Designing a minibinder against a hydrogenase maturation protease

The target is a hydrogenase maturation protease from the Parcubacteria group, possibly just one domain of it, with this sequence: MKIFVFGNPDLDFDSLPLRILPELKKRLPKINFEIKDPNEEWDFFENELIIIDTVVGIDKPTVFDNLENFSAPPRVSAHDFDAYTNLKYLQKIGKIKKIKIIGIPPKIPEKEAIESAIKIISN

The starting design is a 65-residue minibinder: MSREKRIRRIEYYTRRLNNAKKQYFRYIRDYKKGKLDRDDLVEIIRHVIRLAIKLTRLIIEDLLQ

Here is the predicted structure of the unmutated complex.
């Protein structure tokens, strides 16, 4: 299983997914976590894409399983135009068929983010 | 904010802008193939412009330190 992780360690509101990543790798060693830019060309050849992203407007880690729910106001991804645009493009050209987005709120304790993400990924 | 952190933030948005410009050319290619429409092109152009504005603001703020 491969999971893309978006974030910037130098932006407080966007650093949480990257700060929890070392523990996620330790606790879930079978999962291939890759740090990606939302705008880059991803070398991806599978039908399903799983992403961890910072999402503003939620109070706890939340799963979005389609692009319409992810892009719906008032929710705003920290990378909302970057990730949404790239995912919409890949869907339109037929490169991906299933999308799962694990949204992490920007301001929760690291321990809470870790445990919630593990529960989501392991179920 | 330390000078090192400001420089890293500028470098981050420079990379994002460069990637978004490459994304625009991928959109042009697929638009010519009929896989995308004009609204898709408008969306990526707006995104490139937004990133350029953000990067410009960061560079100006660093120069004024």

The binder lays two helices and their connecting loop across the site. Its first helix runs along target loops bearing Asn8, Asp10, Leu11, Asp37 and Asn39. Its loop and second helix meet the target's Asp82 and a helix that presents Thr85, Lys88, Tyr89, Lys92 and Ile93.

Every structure and outcome here is computed, so each verdict reflects a modelled interface and nothing measured at the bench. Each variant is built on, and compared with, the best design so far, which we call the reference. Edits always name binder residues.

We begin with Gln23Asp, in the first helix, and predicted affinity falls. The glutamine hydrogen-bonds to the target's Asn39, whereas with aspartate the binder cannot be placed reliably at all. A shorter, negatively charged side chain probably sits badly beside a target loop that is already acidic.

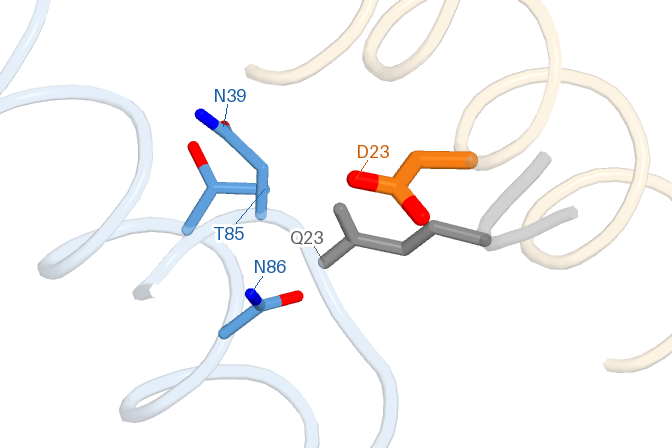
Gln23Asp beside the target's Asn39, Thr85 and Asn86, with the old side chain in gray, the new one in orange and target residues in blue. These views use one predicted model apiece and draw its polar contacts as dashes; some don't hold up in repeat predictions, and the text doesn't count them.

Ile44Ser, in the second helix, leaves predicted affinity about where it was. Isoleucine only grazes the target's Thr85, and serine makes no lasting contact, so there seems to be little to lose. We keep the reference, as we do after any tie.

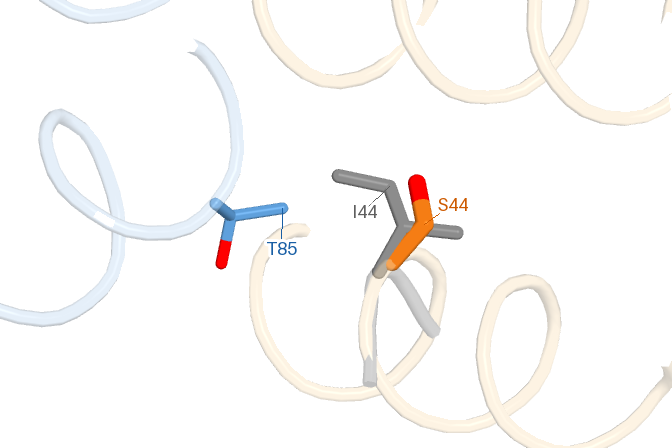
Ile44Ser near the target's Thr85.

With Tyr12Phe, the predicted binder is neither better nor poorer. Either ring rests against the target's Asn8. The two differ only by a hydroxyl, which this part of the first helix can apparently do without.

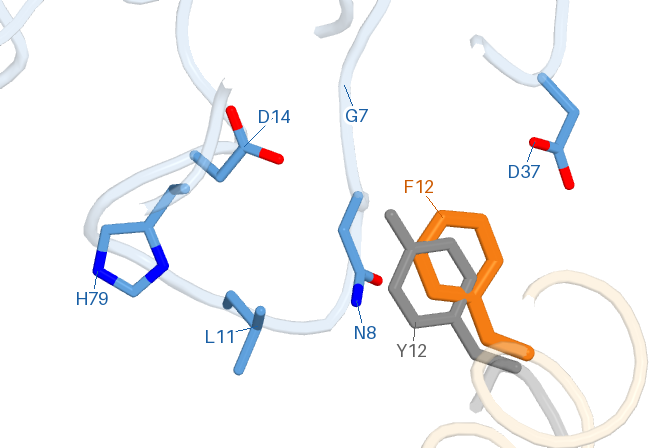
Tyr12Phe among the target's Gly7, Asn8, Leu11 and Asp14.

Next is Glu43Gln, and predicted affinity holds steady. The glutamate, in the second helix, forms a salt bridge with the target's Lys88, while the neutral glutamine finds no regular partner. The binder's Arg16 and Ala20 pick up contacts with the target's Asn39, so either the bridge is worth little or these gains offset it.

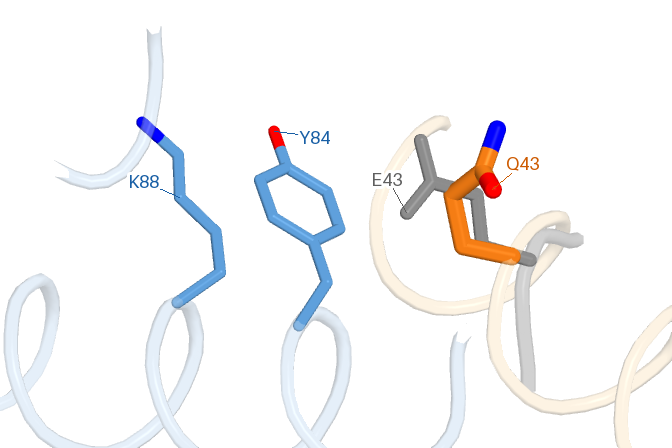
Glu43Gln with the target's Tyr84 and Lys88.

Leu51Met makes no real difference to predicted affinity. Leucine brushes the target's Asn39 and Asp82, and methionine brushes only Asp82. One hydrophobic side chain replaces another at the fringe of the interface, which may be why so little happens.

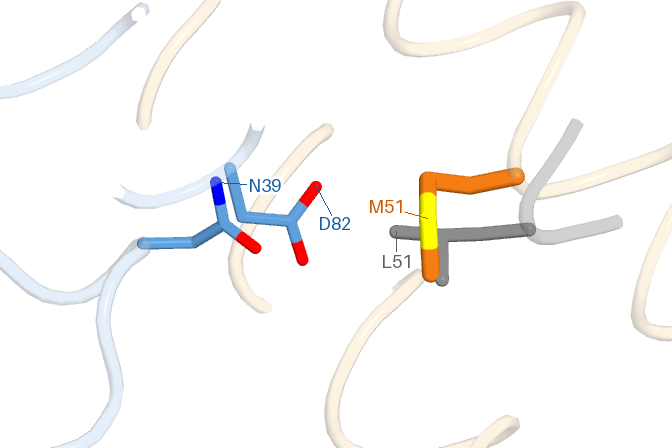
Leu51Met near the target's Asn39 and Asp82.

Tyr27Trp and Arg50Leu come together, and predicted affinity is essentially unchanged. The binder's Tyr27 lies against the target's Tyr89 and hydrogen-bonds to the backbone of Thr85. Tryptophan gives up that bond but leans on both residues, so its broad ring may compensate. At position 50, leucine loses a faint contact with the target's Phe81. We cannot separate the two effects.

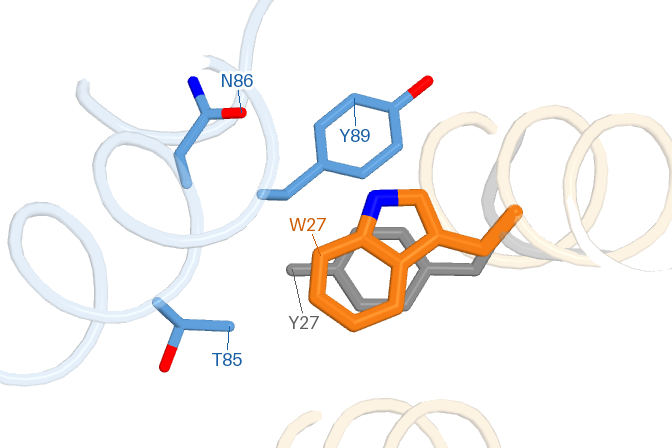
Tyr27Trp against the target's Thr85, Asn86 and Tyr89.

The pair Ala20His and His47Ser gives a comparable predicted binder. At position 20, a glancing contact with the target's Asn39 becomes close packing and hydrogen bonding with both Asn39 and Asp82. At position 47, histidine had pressed against the target's Phe81 and Asp82 and hydrogen-bonded to the latter, while serine hardly reaches the surface. In effect a histidine moves from one helix to the other, and gain and loss may cancel.

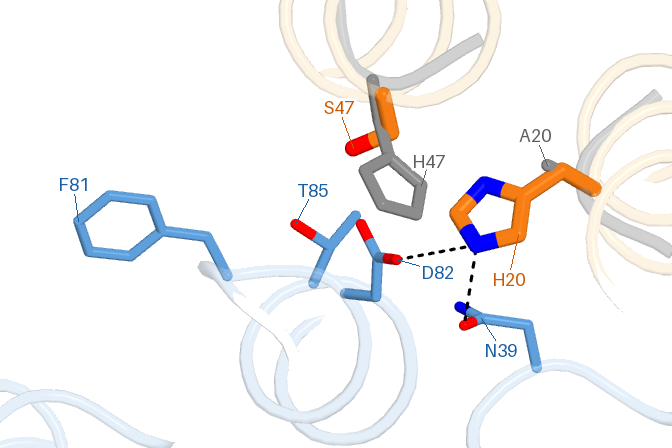
His47Ser and Ala20His around the target's Asn39, Phe81, Asp82 and Thr85.

Tyr12Lys produces a poorer predicted binder. The ring that lay on the target's Asn8 is gone, and the model no longer settles on a binding arrangement. Since phenylalanine is tolerated, the likely need is a broad, flat surface, which a flexible, charged lysine lacks, even with acidic target residues nearby.

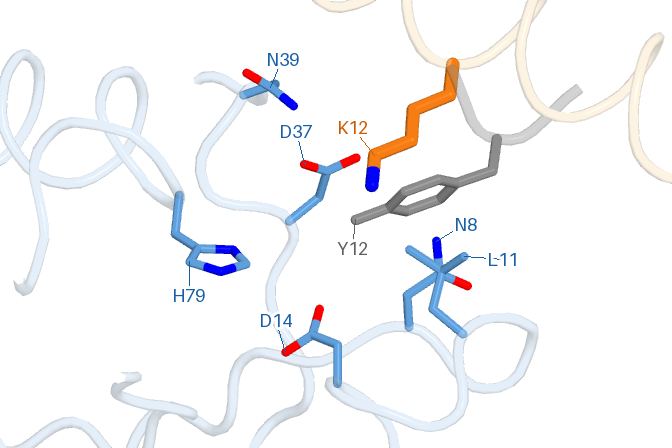
Tyr12Lys near the target's Asn8, Leu11, Asp14 and Asp37.

Asp37Trp, in the binder's loop, has little effect on predicted affinity. The aspartate's salt bridge to the target's Lys92 disappears, and tryptophan makes no consistent contact in its place. That lysine also pairs with the binder's Asp40 in the reference, which could make this bridge dispensable.

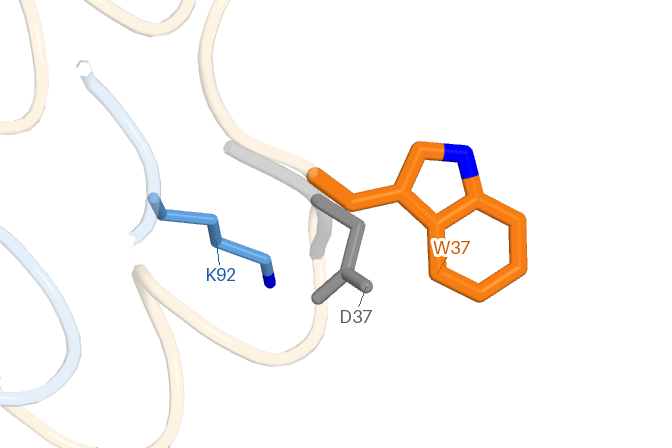
The binder's Asp37Trp beside the target's Lys92.

Now Arg9Gln, early in the first helix: predicted affinity rises sharply. Arginine simply lies against the target's Leu11. Glutamine hydrogen-bonds to the target's Asn8 and Asp10 and nestles against Asp10. The binder's Lys5 also reaches Asp10, and its Arg16 gains contacts with the target's Pro38 and Asn39. A shorter amide, able to donate and accept hydrogen bonds, seems to fit this loop better and may help seat the whole helix. This variant becomes the reference.

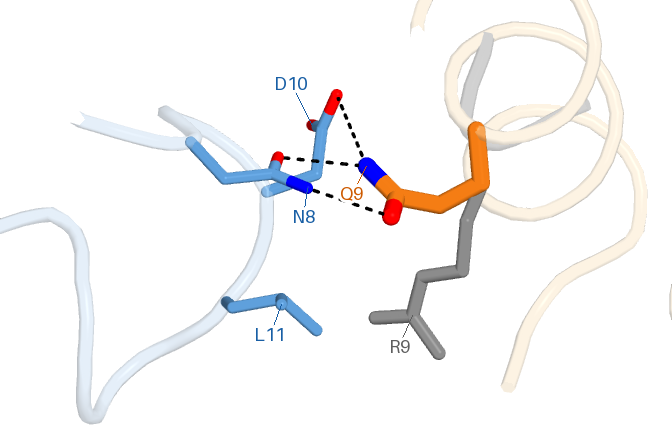
Arg9Gln with the target's Asn8, Asp10 and Leu11.

Next door, Arg8Leu sends predicted affinity steeply down. The arginine lies along the target's Asp10 and forms a salt bridge with it. With leucine, no dependable complex emerges. A hydrocarbon side chain cannot answer that negative charge, and the size of the drop suggests that this pairing anchors the start of the helix.

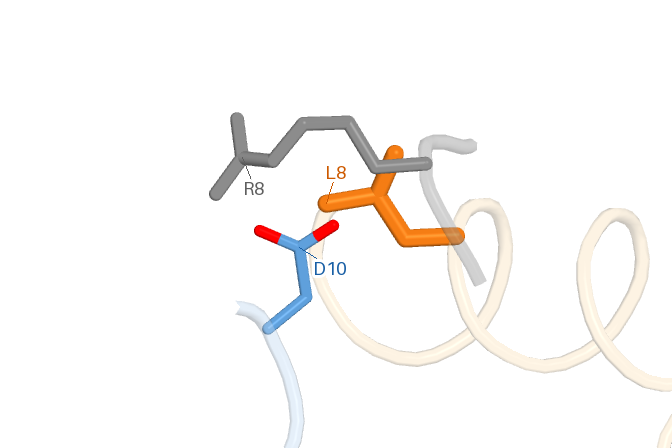
Arg8Leu facing the target's Asp10.

Predicted affinity falls with Leu36Met. From the binder's loop, leucine touches both Tyr89 and Lys92 of the target, while methionine keeps only Tyr89. The binder's Asp40 gains a salt bridge to the target's Lys88, but its Arg29 loses a hydrogen bond to Tyr89. The branched leucine probably fills this spot more snugly.

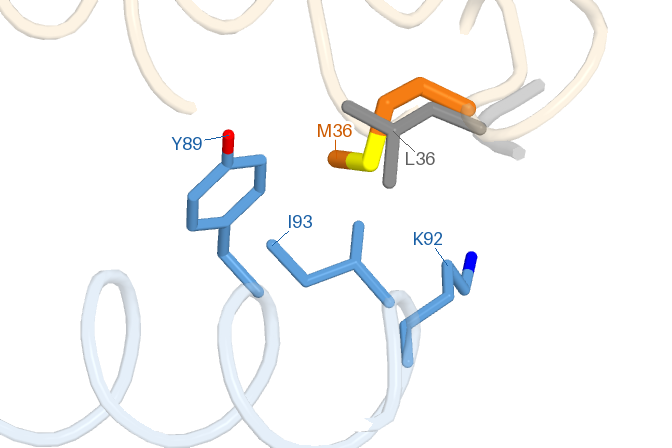
Leu36Met by the target's Tyr89, Lys92 and Ile93.

Asp40Gln is a poorer predicted binder than the reference. Aspartate, at the start of the second helix, sits against the target's Lys92 and forms a salt bridge with it. Glutamine merely skims the target's Lys88, Tyr89 and Lys92. Set beside the edit at binder position 37, this suggests that Asp40 is the more important partner for that lysine.

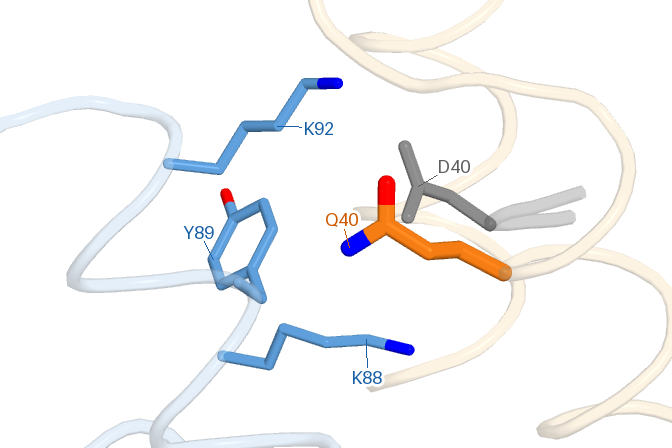
Asp40Gln near the target's Lys88, Tyr89 and Lys92.

We return to position 12 with Tyr12His, and predicted affinity drops. Histidine still lies on the target's Asn8, and the binder even gains contacts elsewhere, so the contacts alone do not account for the loss. Taking phenylalanine, lysine and histidine together, we can infer a preference for a larger, more hydrophobic ring.

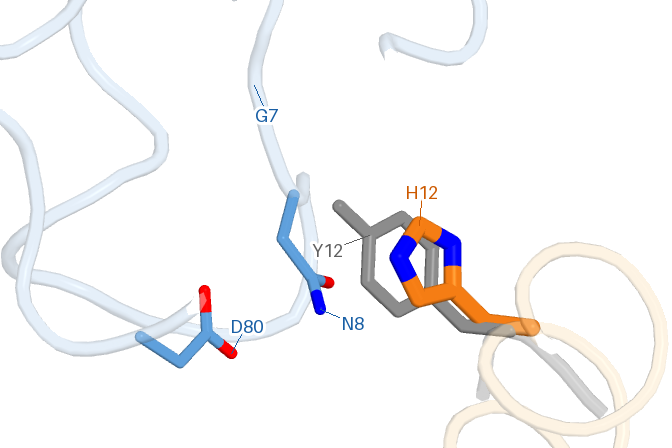
Tyr12His with the target's Gly7, Asn8 and Asp80.

Arg15Ala lowers predicted affinity. In the current reference, this arginine is only in marginal contact with the target's Asp37, and so is alanine. Elsewhere, the binder's Arg16 and Arg29 lose hydrogen bonds to the target's Asn39 and Tyr89, while its Gln23 gains one to Asn86. Arg15 does bridge to the target's Asp37 in the starting design, so its charge may still help from a distance.

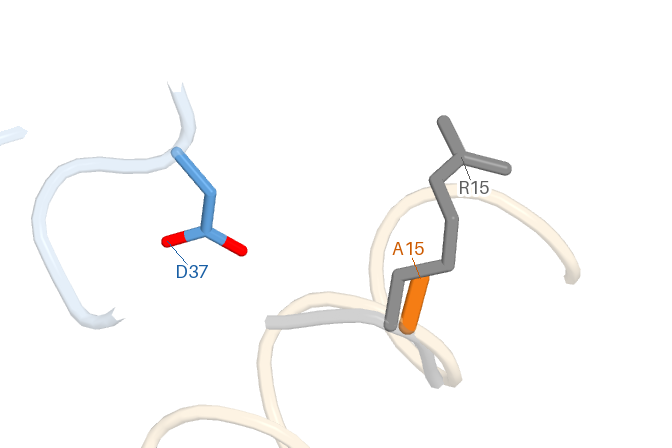
Arg15Ala near the target's Asp37.

With Gln23Met, predicted affinity stays level. The hydrogen bond to the target's Asn39 gives way to nonpolar contact with Asn39, Thr85 and Asn86. Recalling aspartate at this position, the likely requirement is a long, uncharged side chain, whether it makes a hydrogen bond or simply fills the space.

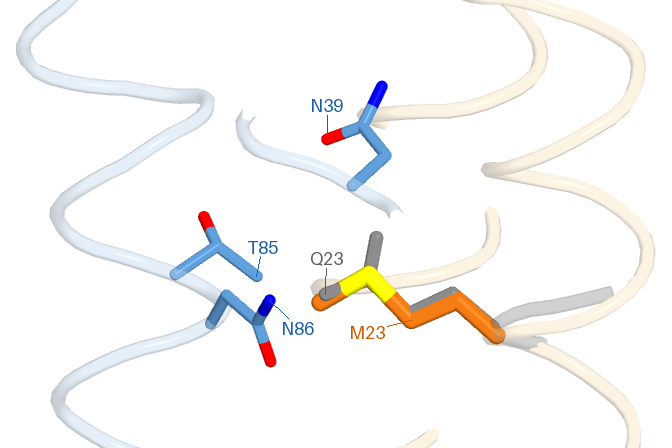
Gln23Met among the target's Asn39, Thr85 and Asn86.

Tyr27Ser makes for a poorer predicted binder. Serine still touches the target's Tyr89, but loses both the packing against Thr85 and the hydrogen bond to its backbone. The binder's Gln23 makes new contacts with the target's Asn86 and Tyr89, evidently without making up the difference. The tryptophan variant lacks that hydrogen bond too and holds level, so lost bulk is the likelier cause.

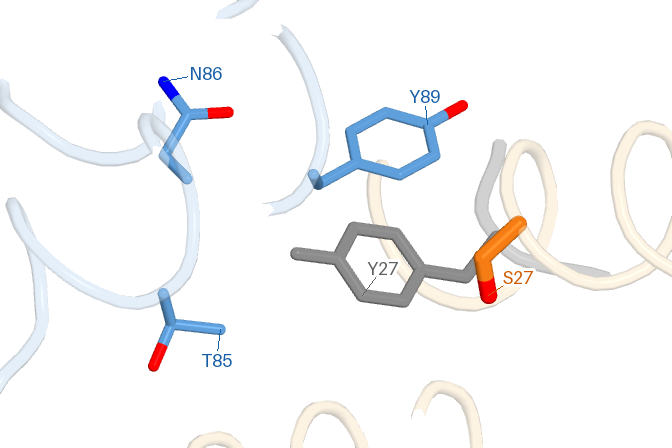
Tyr27Ser opposite the target's Thr85, Asn86 and Tyr89.

For Arg46Thr, in the second helix, predicted affinity rises. Neither side chain keeps any contact with the target, so the contacts offer no explanation. Removing a positive charge from the helix that faces the target's lysines might help, but that is conjecture. The edit joins Arg9Gln in the reference.

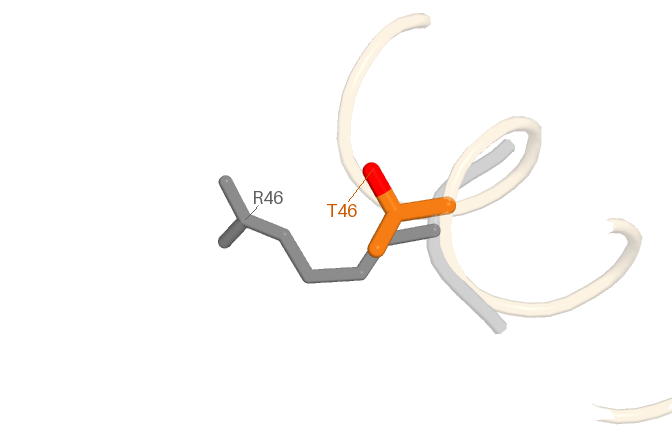
Arg46Thr, with no target residue close enough to be drawn.

Tyr27Met together with Glu43Leu yields a better predicted binder. Methionine stays against the target's Tyr89 and gives up the hydrogen bond to the Thr85 backbone, which the binder's Gln23 now makes. Leucine trades the salt bridge with the target's Lys88 for packing against Ala72, Tyr84, Thr85 and Lys88. Glutamine at position 43 removes that bridge without benefit, so filling this patch with a hydrophobic group is a plausible source of the gain. Neither edit is tested alone, however, and both are carried forward.

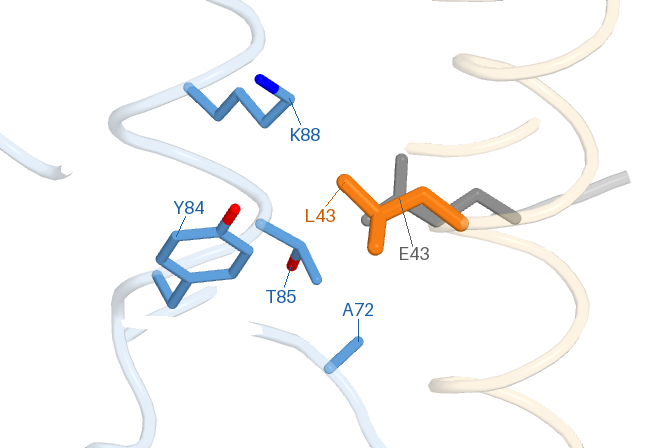
Glu43Leu with the target's Ala72, Tyr84, Thr85 and Lys88.

That variant is the best overall. It carries Arg9Gln, Tyr27Met, Glu43Leu and Arg46Thr, its interface is modelled with confidence, and its predicted affinity is far above that of the starting design.

Its sequence is: MSREKRIRQIEYYTRRLNNAKKQYFRMIRDYKKGKLDRDDLVLIITHVIRLAIKLTRLIIEDLLQ

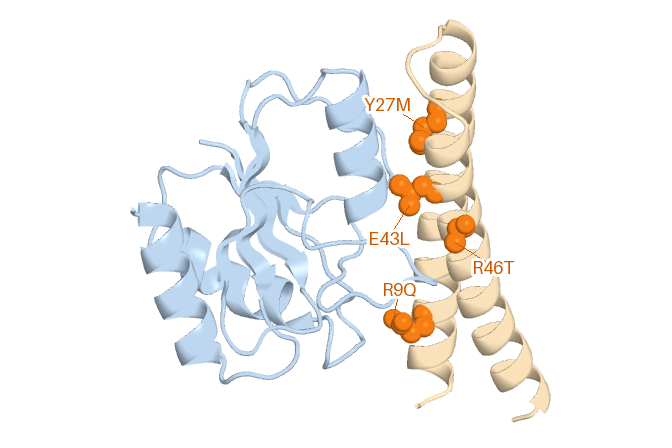
The whole final complex, with the target in pale blue, the binder in pale orange and the side chains that differ from the start as orange spheres.

So what does this target want from a binder? Along its acidic loops, the predictions favor arginine at binder position 8 to pair with the target's Asp10, glutamine at 9 to hydrogen-bond with Asn8, and tyrosine or phenylalanine at 12 to cover that same asparagine. They favor keeping arginine at 15, and a long, neutral side chain at 23 beside the target's Asn39. The binder's Arg16 and Asn19 also make extensive modelled contacts in this region, though neither is tested by an edit.

Along the target's helix, the predictions favor a sizeable hydrophobic side chain at binder position 27 and leucine at 36, both against Tyr89, with aspartate at 40 for Lys92. Leucine at 43, by the target's Tyr84 and Lys88, is favored in combination with methionine at 27. Threonine is preferred to arginine at 46, for reasons that remain unclear.

The predictions argue against removing the charge at binder positions 8, 15 or 40, and against lysine or histidine at 12, aspartate at 23, serine at 27 and methionine at 36. Nor do they value all salt bridges equally: those from binder positions 37 and 43 can go at little predicted cost, while those to the target's Asp10 from position 8 and to Lys92 from position 40 are the ones to keep.